Designing a nanobody against putrescine--pyruvate aminotransferase

The site on putrescine--pyruvate aminotransferase posed a problem of mixed chemistry. Its helices displayed hydrophobic side chains among acidic and basic ones, and covering such a surface risks stripping water from charged groups.

Target sequence: MKNDTGPYFQALMRETFAHHPIVGEVHGHGLVASLQLAEAPAERRRFANGGDVGTICRDFCFTGNLIMRATGDRMLLSPPLVISRQEIDELVSKAKKAVDATAQQLGIS

Starting nanobody: QLQLVESGGGLVQAGGSMRLSCAASRNDGIVTTGWHRQAPGKQRELVAKIVSPFTTYADSVKGRFTISRDNTKNTVYLQMNSLKVEDTAVYYCAALWAGAEGDYWGQGTQVTVSS

In silico complex, binder last:
């Protein structure tokens, strides 16, 4: 189980944010992942004001008891090395709620 | 390795209800489970999917179909209400296993809705 948490985390991140209206890319390996926020993911168009959207998302993460670092509009998530499947589910759920709230504030969803 | 077995399909009148079941041989690496359907001459389409704790539905079934999971039985259900003739299709259970390159698929179960 412990050796499987990295692949589980990566797959859950990709599936959770697949076709999300403001997520253009999901990258990562092991227990590190990033979400590139984008204005039009299908067209690979990023937001014009780099960093503003990432800051909005980070603030929603904080309110939801999650820390995701923002570098520009790229969100970075790094769970602890010792983490259960259930804890990964909770962490990714919090991330999705923050990204959803970000999209709602921007009027995109 | 992972085996998925669908059950519960059959013939039903329009307006009726039916519940499909998908029994999984194990669940310790399942990331997502969902239902897809393929009508004759059509491409296979997603119907409903669980990406815990979130569920998603095709627009055509929202409000009528409900996907749920019983982890104690390793089983995912699709409750289909207010069935329409256009819901006629072979329904497939599919699951993504962590680290796998693609989904595991069941053999499918036929659902036929008569007017």
């Amino acid at each position: 189980m412990k050796n499987d948490t990295g692949p589980y985390f990566q797959a859950l991140m990709r599936e959770t944010f697949a076709h999300h209206p403001i997520v253009g890319e999901v990258h990562g390996h092991g227990l590190v992942a990033s979400l590139q926020l984008a204005e039009a993911p299908a067209e690979r168009r990023r937001f014009a004001n780099g960093g503003d959207v990432g800051t909005i998302c980070r603030d929603f993460c904080f309110t939801g008891n999650l820390i995701m670092r923002a570098t520009g509009d790229r969100m970075l998530l790094s769970p602890p090395l010792v983490i259960s499947r259930q804890e990964i589910d909770e962490l990714v759920s919090k991330a999705k709620k923050a990204v959803d709230a970000t999209a709602q504030q921007l009027g995109i969803s | 390795q992972l085996q998925l077995v669908e059950s519960g399909g059959g013939l039903v009148q329009a307006g009726g209800s039916m519940r499909l079941s998908c029994a999984a041989s194990r669940n310790d690496g399942i990331v997502t489970t969902g239902w897809h359907r393929q009508a004759p001459g059509k491409q296979r389409e997603l119907v409903a999917k669980i990406v815990s704790p979130f569920t998603t539905y095709a627009d055509s079934v929202k409000g009528r179909f409900t996907i749920s999971r019983d982890n104690t039985k390793n089983t995912v259900y699709l409750q289909m209400n207010s069935l329409k003739v256009e819901d006629t299709a072979v329904y497939y259970c599919a699951a993504l296993w962590a680290g796998a390159e693609g989904d595991y698929w069941g053999q499918g179960t036929q659902v036929t809705v008569s007017s």

Nothing was measured: all structures were computed, and every outcome came from comparing predicted interfaces. Each variant was built from, and judged against, the best design so far, called the incumbent. Mutations were always in the nanobody.

1. N27W changed a CDR1 residue with no stable contact, while V51F and F54I changed CDR2 residues resting on target E15/T16 and S93/K96, respectively. Predicted binding was greatly reduced, and the nanobody could not be placed reliably. Phenylalanine may have fitted poorly in valine's space, though its effect was not isolated.

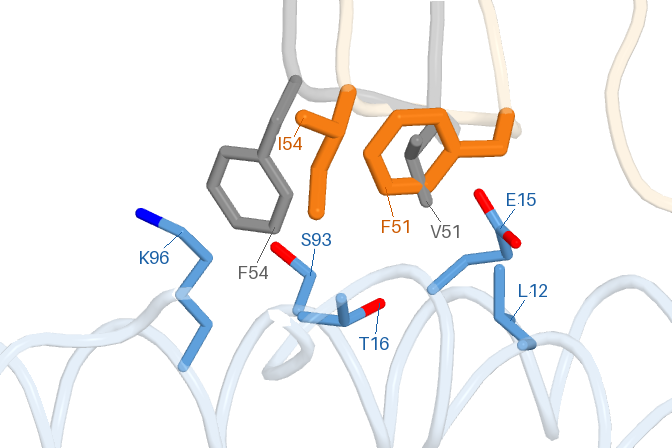
V51F and F54I near target E15, T16, S93 and K96, with old side chains gray, new ones orange and target residues blue. Here and below, any dashes link polar atoms that lie close in one sampled model; a bond that most other predictions lack is treated as absent in the text.

2. T32S altered a CDR1 contact with target E15, P53G a CDR2 contact with S93, and F54Y the neighbouring contact with S93 and K96. A large predicted loss followed, with no dependable pose. Exchanging rigid proline for glycine might have loosened the loop.

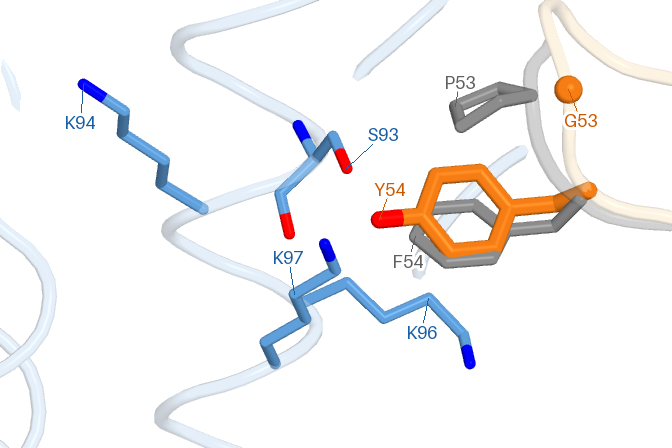
F54Y and P53G, overlaid on the incumbent's pose, near target S93 and K96.

3. V31T made a CDR1 residue lying against target Y8, A11 and L12 more polar. K49H (CDR2) replaced a salt bridge to target E15, and L96K (CDR3) a leucine touching that glutamate. Predicted binding was much weaker. The pose was uncertain, but a hydroxyl plausibly suited the hydrophobic patch less than a methyl.

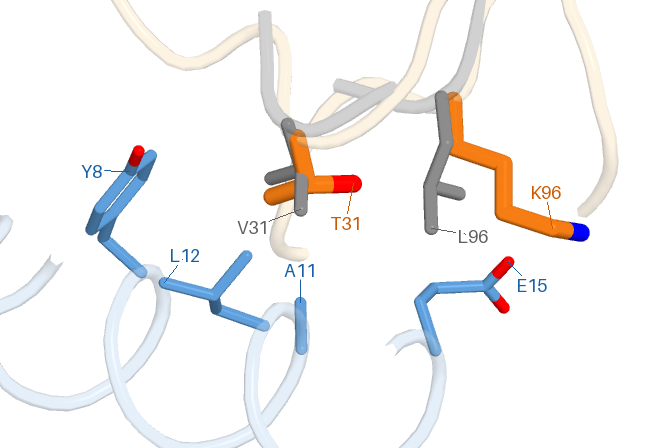
V31T and L96K, overlaid on the incumbent's pose, near target Y8, A11, L12 and E15.

4. D28R changed a CDR1 residue grazing target M1 and R85. F54S, L96F and A98P changed residues against target S93/K96, E15 and P7/Y8, respectively. This variant came out far behind in the prediction, without a credible pose. Small, polar serine may have sacrificed useful packing.

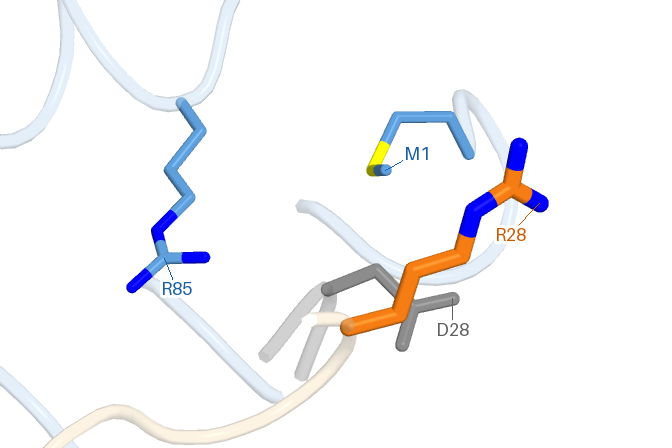
D28R, overlaid on the incumbent's pose, near target M1 and R85.

5. G29A, V51P and A98L altered one residue per CDR, where the originals brushed target R85, met E15/T16 and met P7/Y8, respectively. Together they were predicted to weaken binding sharply. No reliable pose emerged; proline, lacking a backbone NH, could have distorted CDR2.

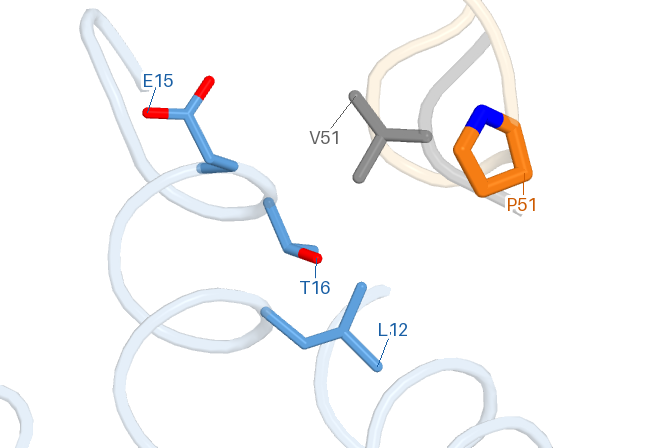
V51P, overlaid on the incumbent's pose, near target L12, E15 and T16.

6. I30Q replaced a CDR1 residue skimming target Y8, while V51A and P53K replaced contacts with target E15/T16 and S93. Predicted binding was reduced. Placement was uncertain, although all three mutations reduced hydrophobic character, which may have mattered.

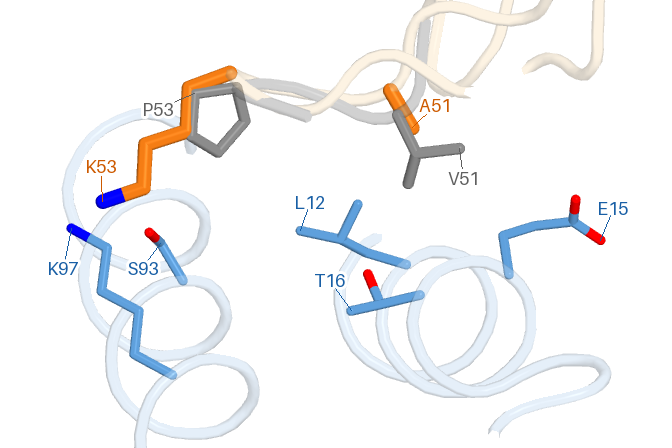
V51A and P53K, overlaid on the incumbent's pose, near target E15, T16 and S93.

7. K49E reversed the charge paired with target E15, alongside F54L at target S93/K96 and L96I at E15. The predicted loss was large, and the pose unresolved. Repulsion between the two glutamates was a plausible contributor.

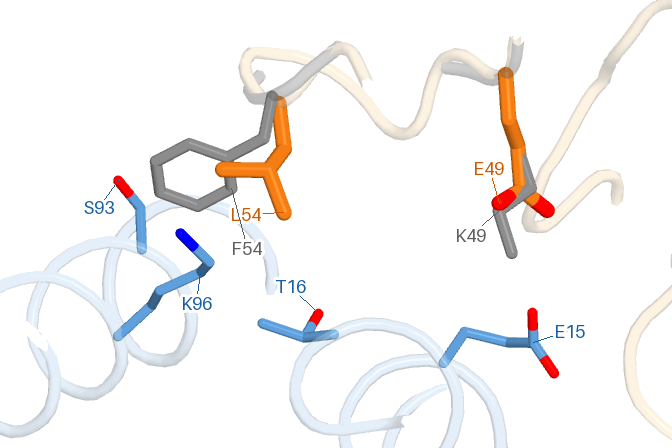
F54L and K49E, overlaid on the incumbent's pose, near target E15, S93 and K96.

8. S52G, P53I and F54M rewrote a CDR2 stretch that grazed target L12/D89 and leaned on S93 and K96. E101Y changed a noncontacting CDR3 residue. Predicted binding was greatly improved, and all four entered the incumbent. I53 now met target D89, E90 and S93, while M54 reached T16, V92, S93 and K96. G52 touched lightly, Y101 had no stable contact, and nanobody K49 lost its salt bridge. Broader packing by branched isoleucine and flexible methionine probably helped, but the credit belonged to the set.

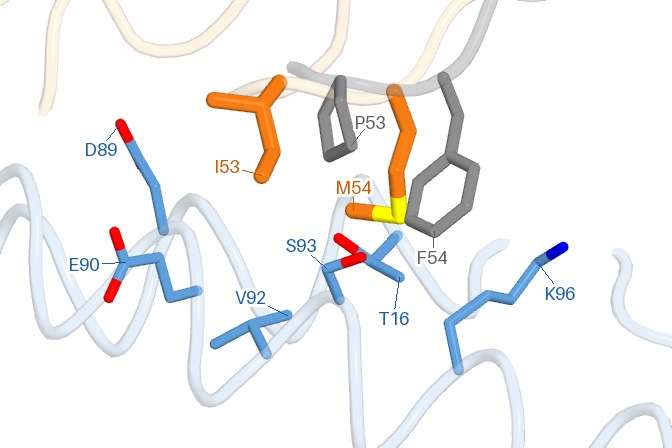
F54M and P53I near target T16, D89, E90, V92, S93 and K96.

9. N27D and G29N changed CDR1 residues brushing target R85 (G29 also Y8), and A98N replaced an alanine against target Y8. The variant came out behind in the prediction. D27 made a backbone hydrogen bond with R85, N29 also bonded to it, and nanobody K49 regained its bridge. However, N98 left Y8 and nanobody T32 left E15, suggesting that the polar gains did not repay lost packing.

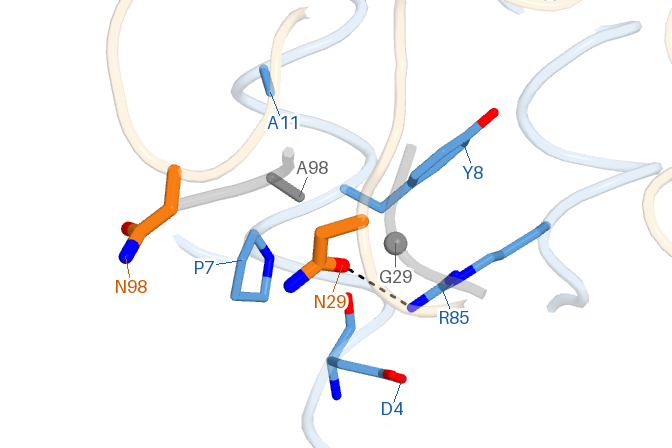
G29N and A98N near target P7, Y8 and R85.

10. N27D and I30T altered glancing contacts with target R85 and Y8; T32L and I53V altered packing against target E15 and D89/E90/S93. Predicted binding was far weaker, with no trustworthy pose. Leucine may have crowded E15, while valine offered less reach.

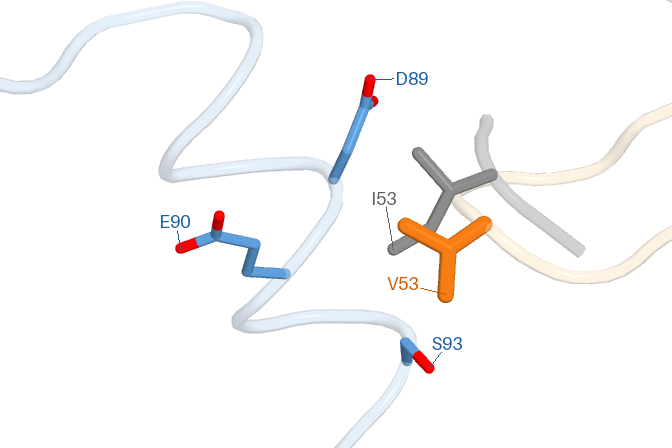
I53V near target D89, E90 and S93.

11. T32S trimmed the residue against target E15, and M54F replaced the methionine spanning T16, V92, S93 and K96. T55P (CDR2) and A100P (CDR3) changed noncontacting positions. The result was a predicted loss. Nanobody S32 hydrogen-bonded to E15, K49 bridged to it, V31 touched it, and Y101 met target A11. Yet F54 traded target T16 and V92 for K97, I53 left E90, and D28 lost its backbone bond with R85. Those losses may have outweighed the additions.

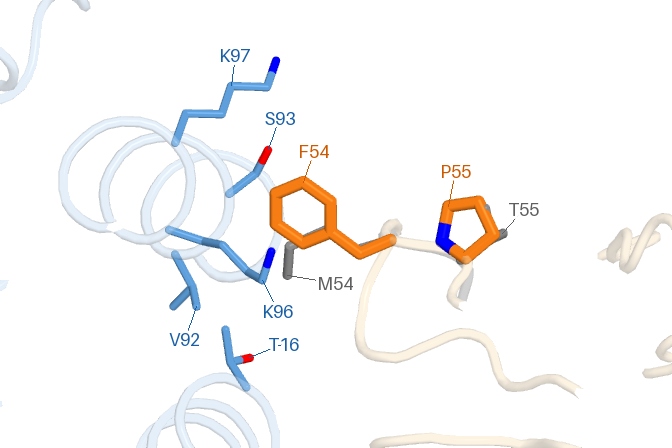
M54F and T55P near target T16, V92, S93, K96 and K97.

12. D28P replaced a residue with a backbone hydrogen bond to target R85, and I30D one grazing Y8. V31Y and I53H changed contacts with target Y8/A11/L12 and D89/E90/S93. Predicted binding was sharply reduced. In a different pose, Y31 lay against target H19, D30 made only faint contacts, and P28 and H53 held none. The original fit apparently could not accommodate this combination.

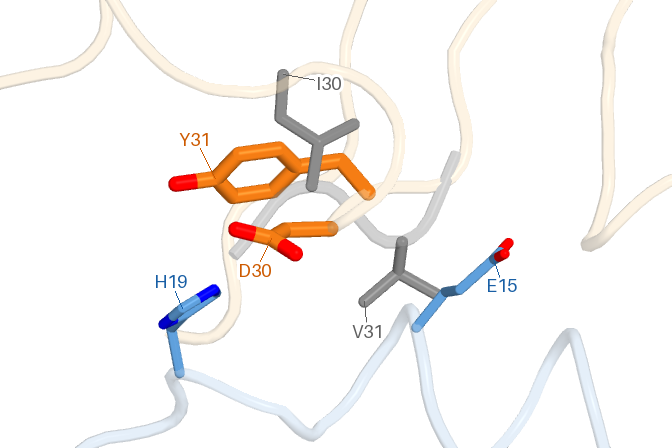
V31Y and I30D near target E15 and H19, with the incumbent overlaid on the variant's pose.

13. D28T, V31P and L96Q changed the residues meeting target R85, Y8/A11/L12 and E15, respectively. This combination was predicted to weaken binding. P31 kept the hydrophobic patch, Q96 touched target A11 and bonded to its backbone, and nanobody K49 recovered its bridge. Losing the R85 hydrogen bond and leucine's packing against E15 perhaps cost more.

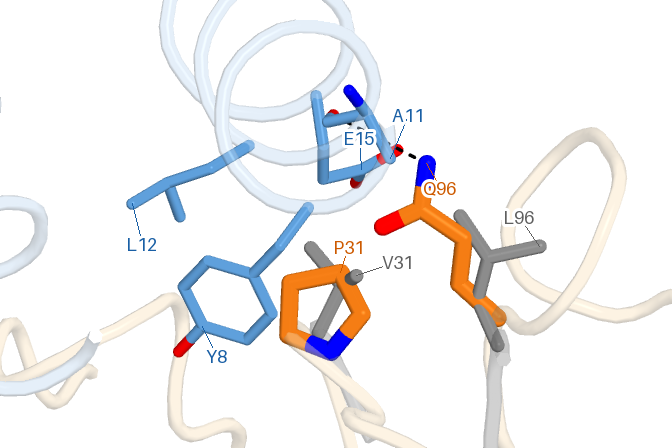
V31P and L96Q near target Y8, A11, L12 and E15.

14. T32S changed the threonine against target E15, while T55P and the CDR3 mutation D103R changed residues without stable contacts. Predicted binding was stronger, making this the incumbent. S32 hydrogen-bonded to E15, and nanobody R103 and K49 both formed salt bridges with it, although D28 lost its R85 bond. Surrounding the carboxylate with donors and positive charge likely helped. T32S and T55P had also appeared in variant 11, which pointed toward D103R without isolating it.

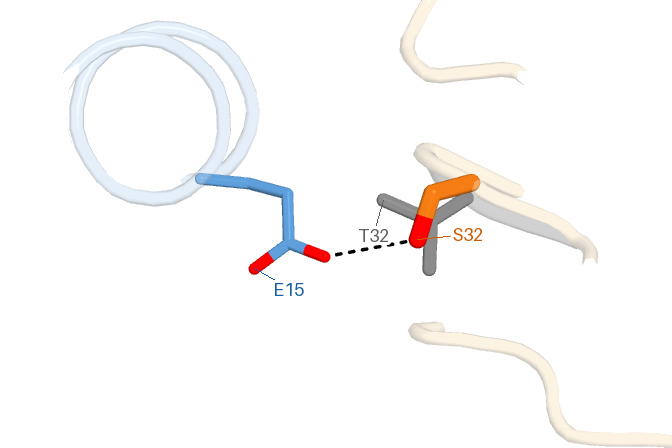
T32S beside target E15.

15. M54F altered the contact with target T16/V92/S93/K96, and R103P replaced a salt bridge to E15. T33W changed a noncontacting CDR1 residue, and Y101D one skimming target A11. The variant fell far behind in the prediction. F54 retained only K96, and the other three held no contacts. Reduced packing and the missing bridge were likely causes.

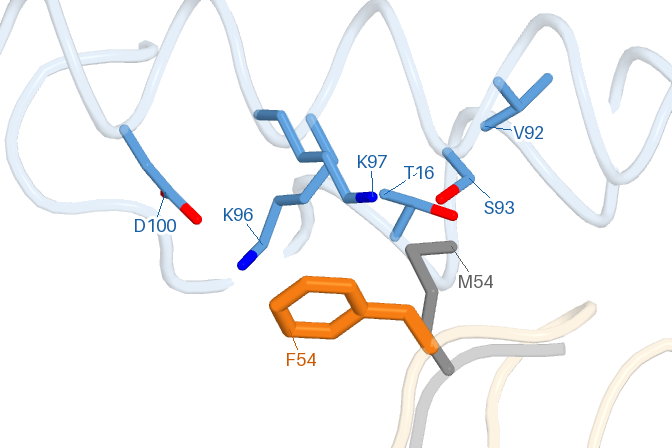
M54F near target T16, V92, S93 and K96.

16. I30Y replaced a residue with a backbone bond to target R85. V31F, V51L and G52V enlarged residues that met target Y8/A11/L12, met E15/T16 and brushed Y8/L12/D89, respectively. A large predicted loss resulted, without a convincing pose. The combined bulk may have prevented close approach.

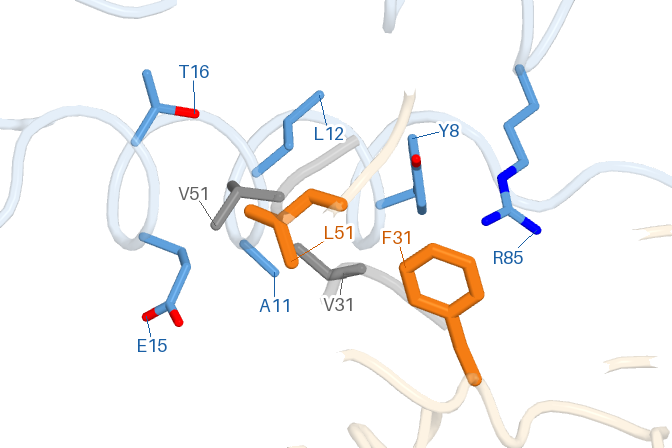
V51L and V31F, overlaid on the incumbent's pose, near target Y8, L12, E15 and T16.

17. I30T changed that same partner of target R85. S32Y, V51A and R103L changed a hydrogen bond to target E15, packing against E15/T16, and a salt bridge to E15. Predicted binding was much reduced. T30 kept the backbone bond, but Y32 merely rested against E15, A51 only grazed L12, and L103 had no stable contact. Depriving E15 of partners probably contributed.

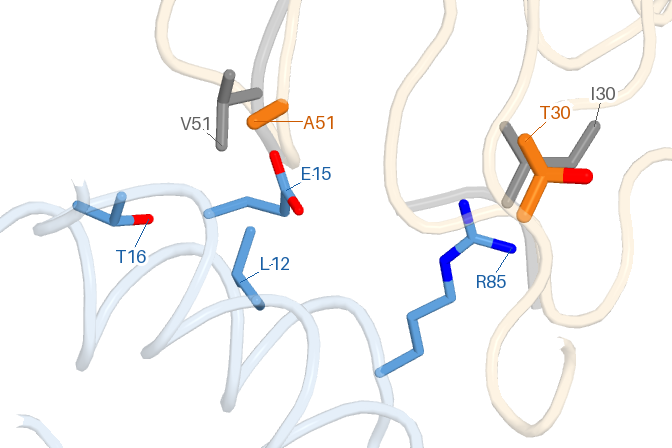
V51A and I30T near target L12, E15, T16 and R85.

Variant 14 was the best overall, carrying T32S, S52G, P53I, F54M, T55P, E101Y and D103R. Its predicted binding was far stronger than the starting nanobody's, although confidence in the modelled interface was moderate.

Final nanobody: QLQLVESGGGLVQAGGSMRLSCAASRNDGIVSTGWHRQAPGKQRELVAKIVGIMPTYADSVKGRFTISRDNTKNTVYLQMNSLKVEDTAVYYCAALWAGAYGRYWGQGTQVTVSS

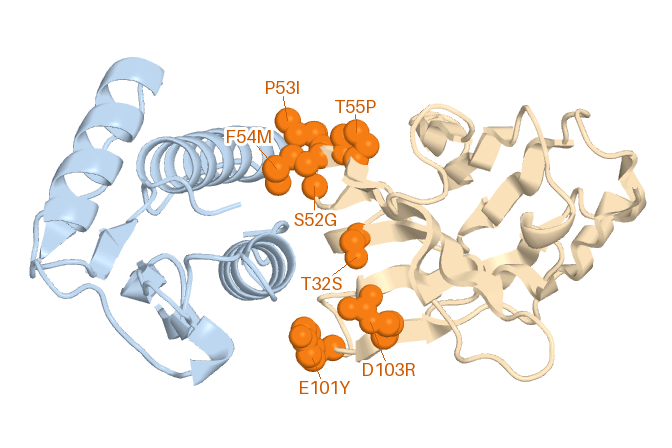
The final complex, with the target pale blue, the nanobody pale orange and mutated side chains as orange spheres.

The predictions favored giving target E15 complementary partners: a small hydrogen-bond donor at nanobody position 32, positive side chains at 49 and 103, and aliphatic packing from V51 and L96. They also favored compact V31 on target Y8/A11/L12, branched I53 against D89/S93, and flexible M54 across T16, V92, S93 and K96. Nanobody N27 and I30 held target R85 through backbone hydrogen bonds, though framework R69 placed a like charge nearby.

Changes to avoid, all inferred from combined mutations, included bulky residues at nanobody positions 31, 32 and 51, shrinking V51, an acid at 49, and returning to phenylalanine at 54. Variants that gained polar contacts while surrendering established packing repeatedly came out behind in the prediction.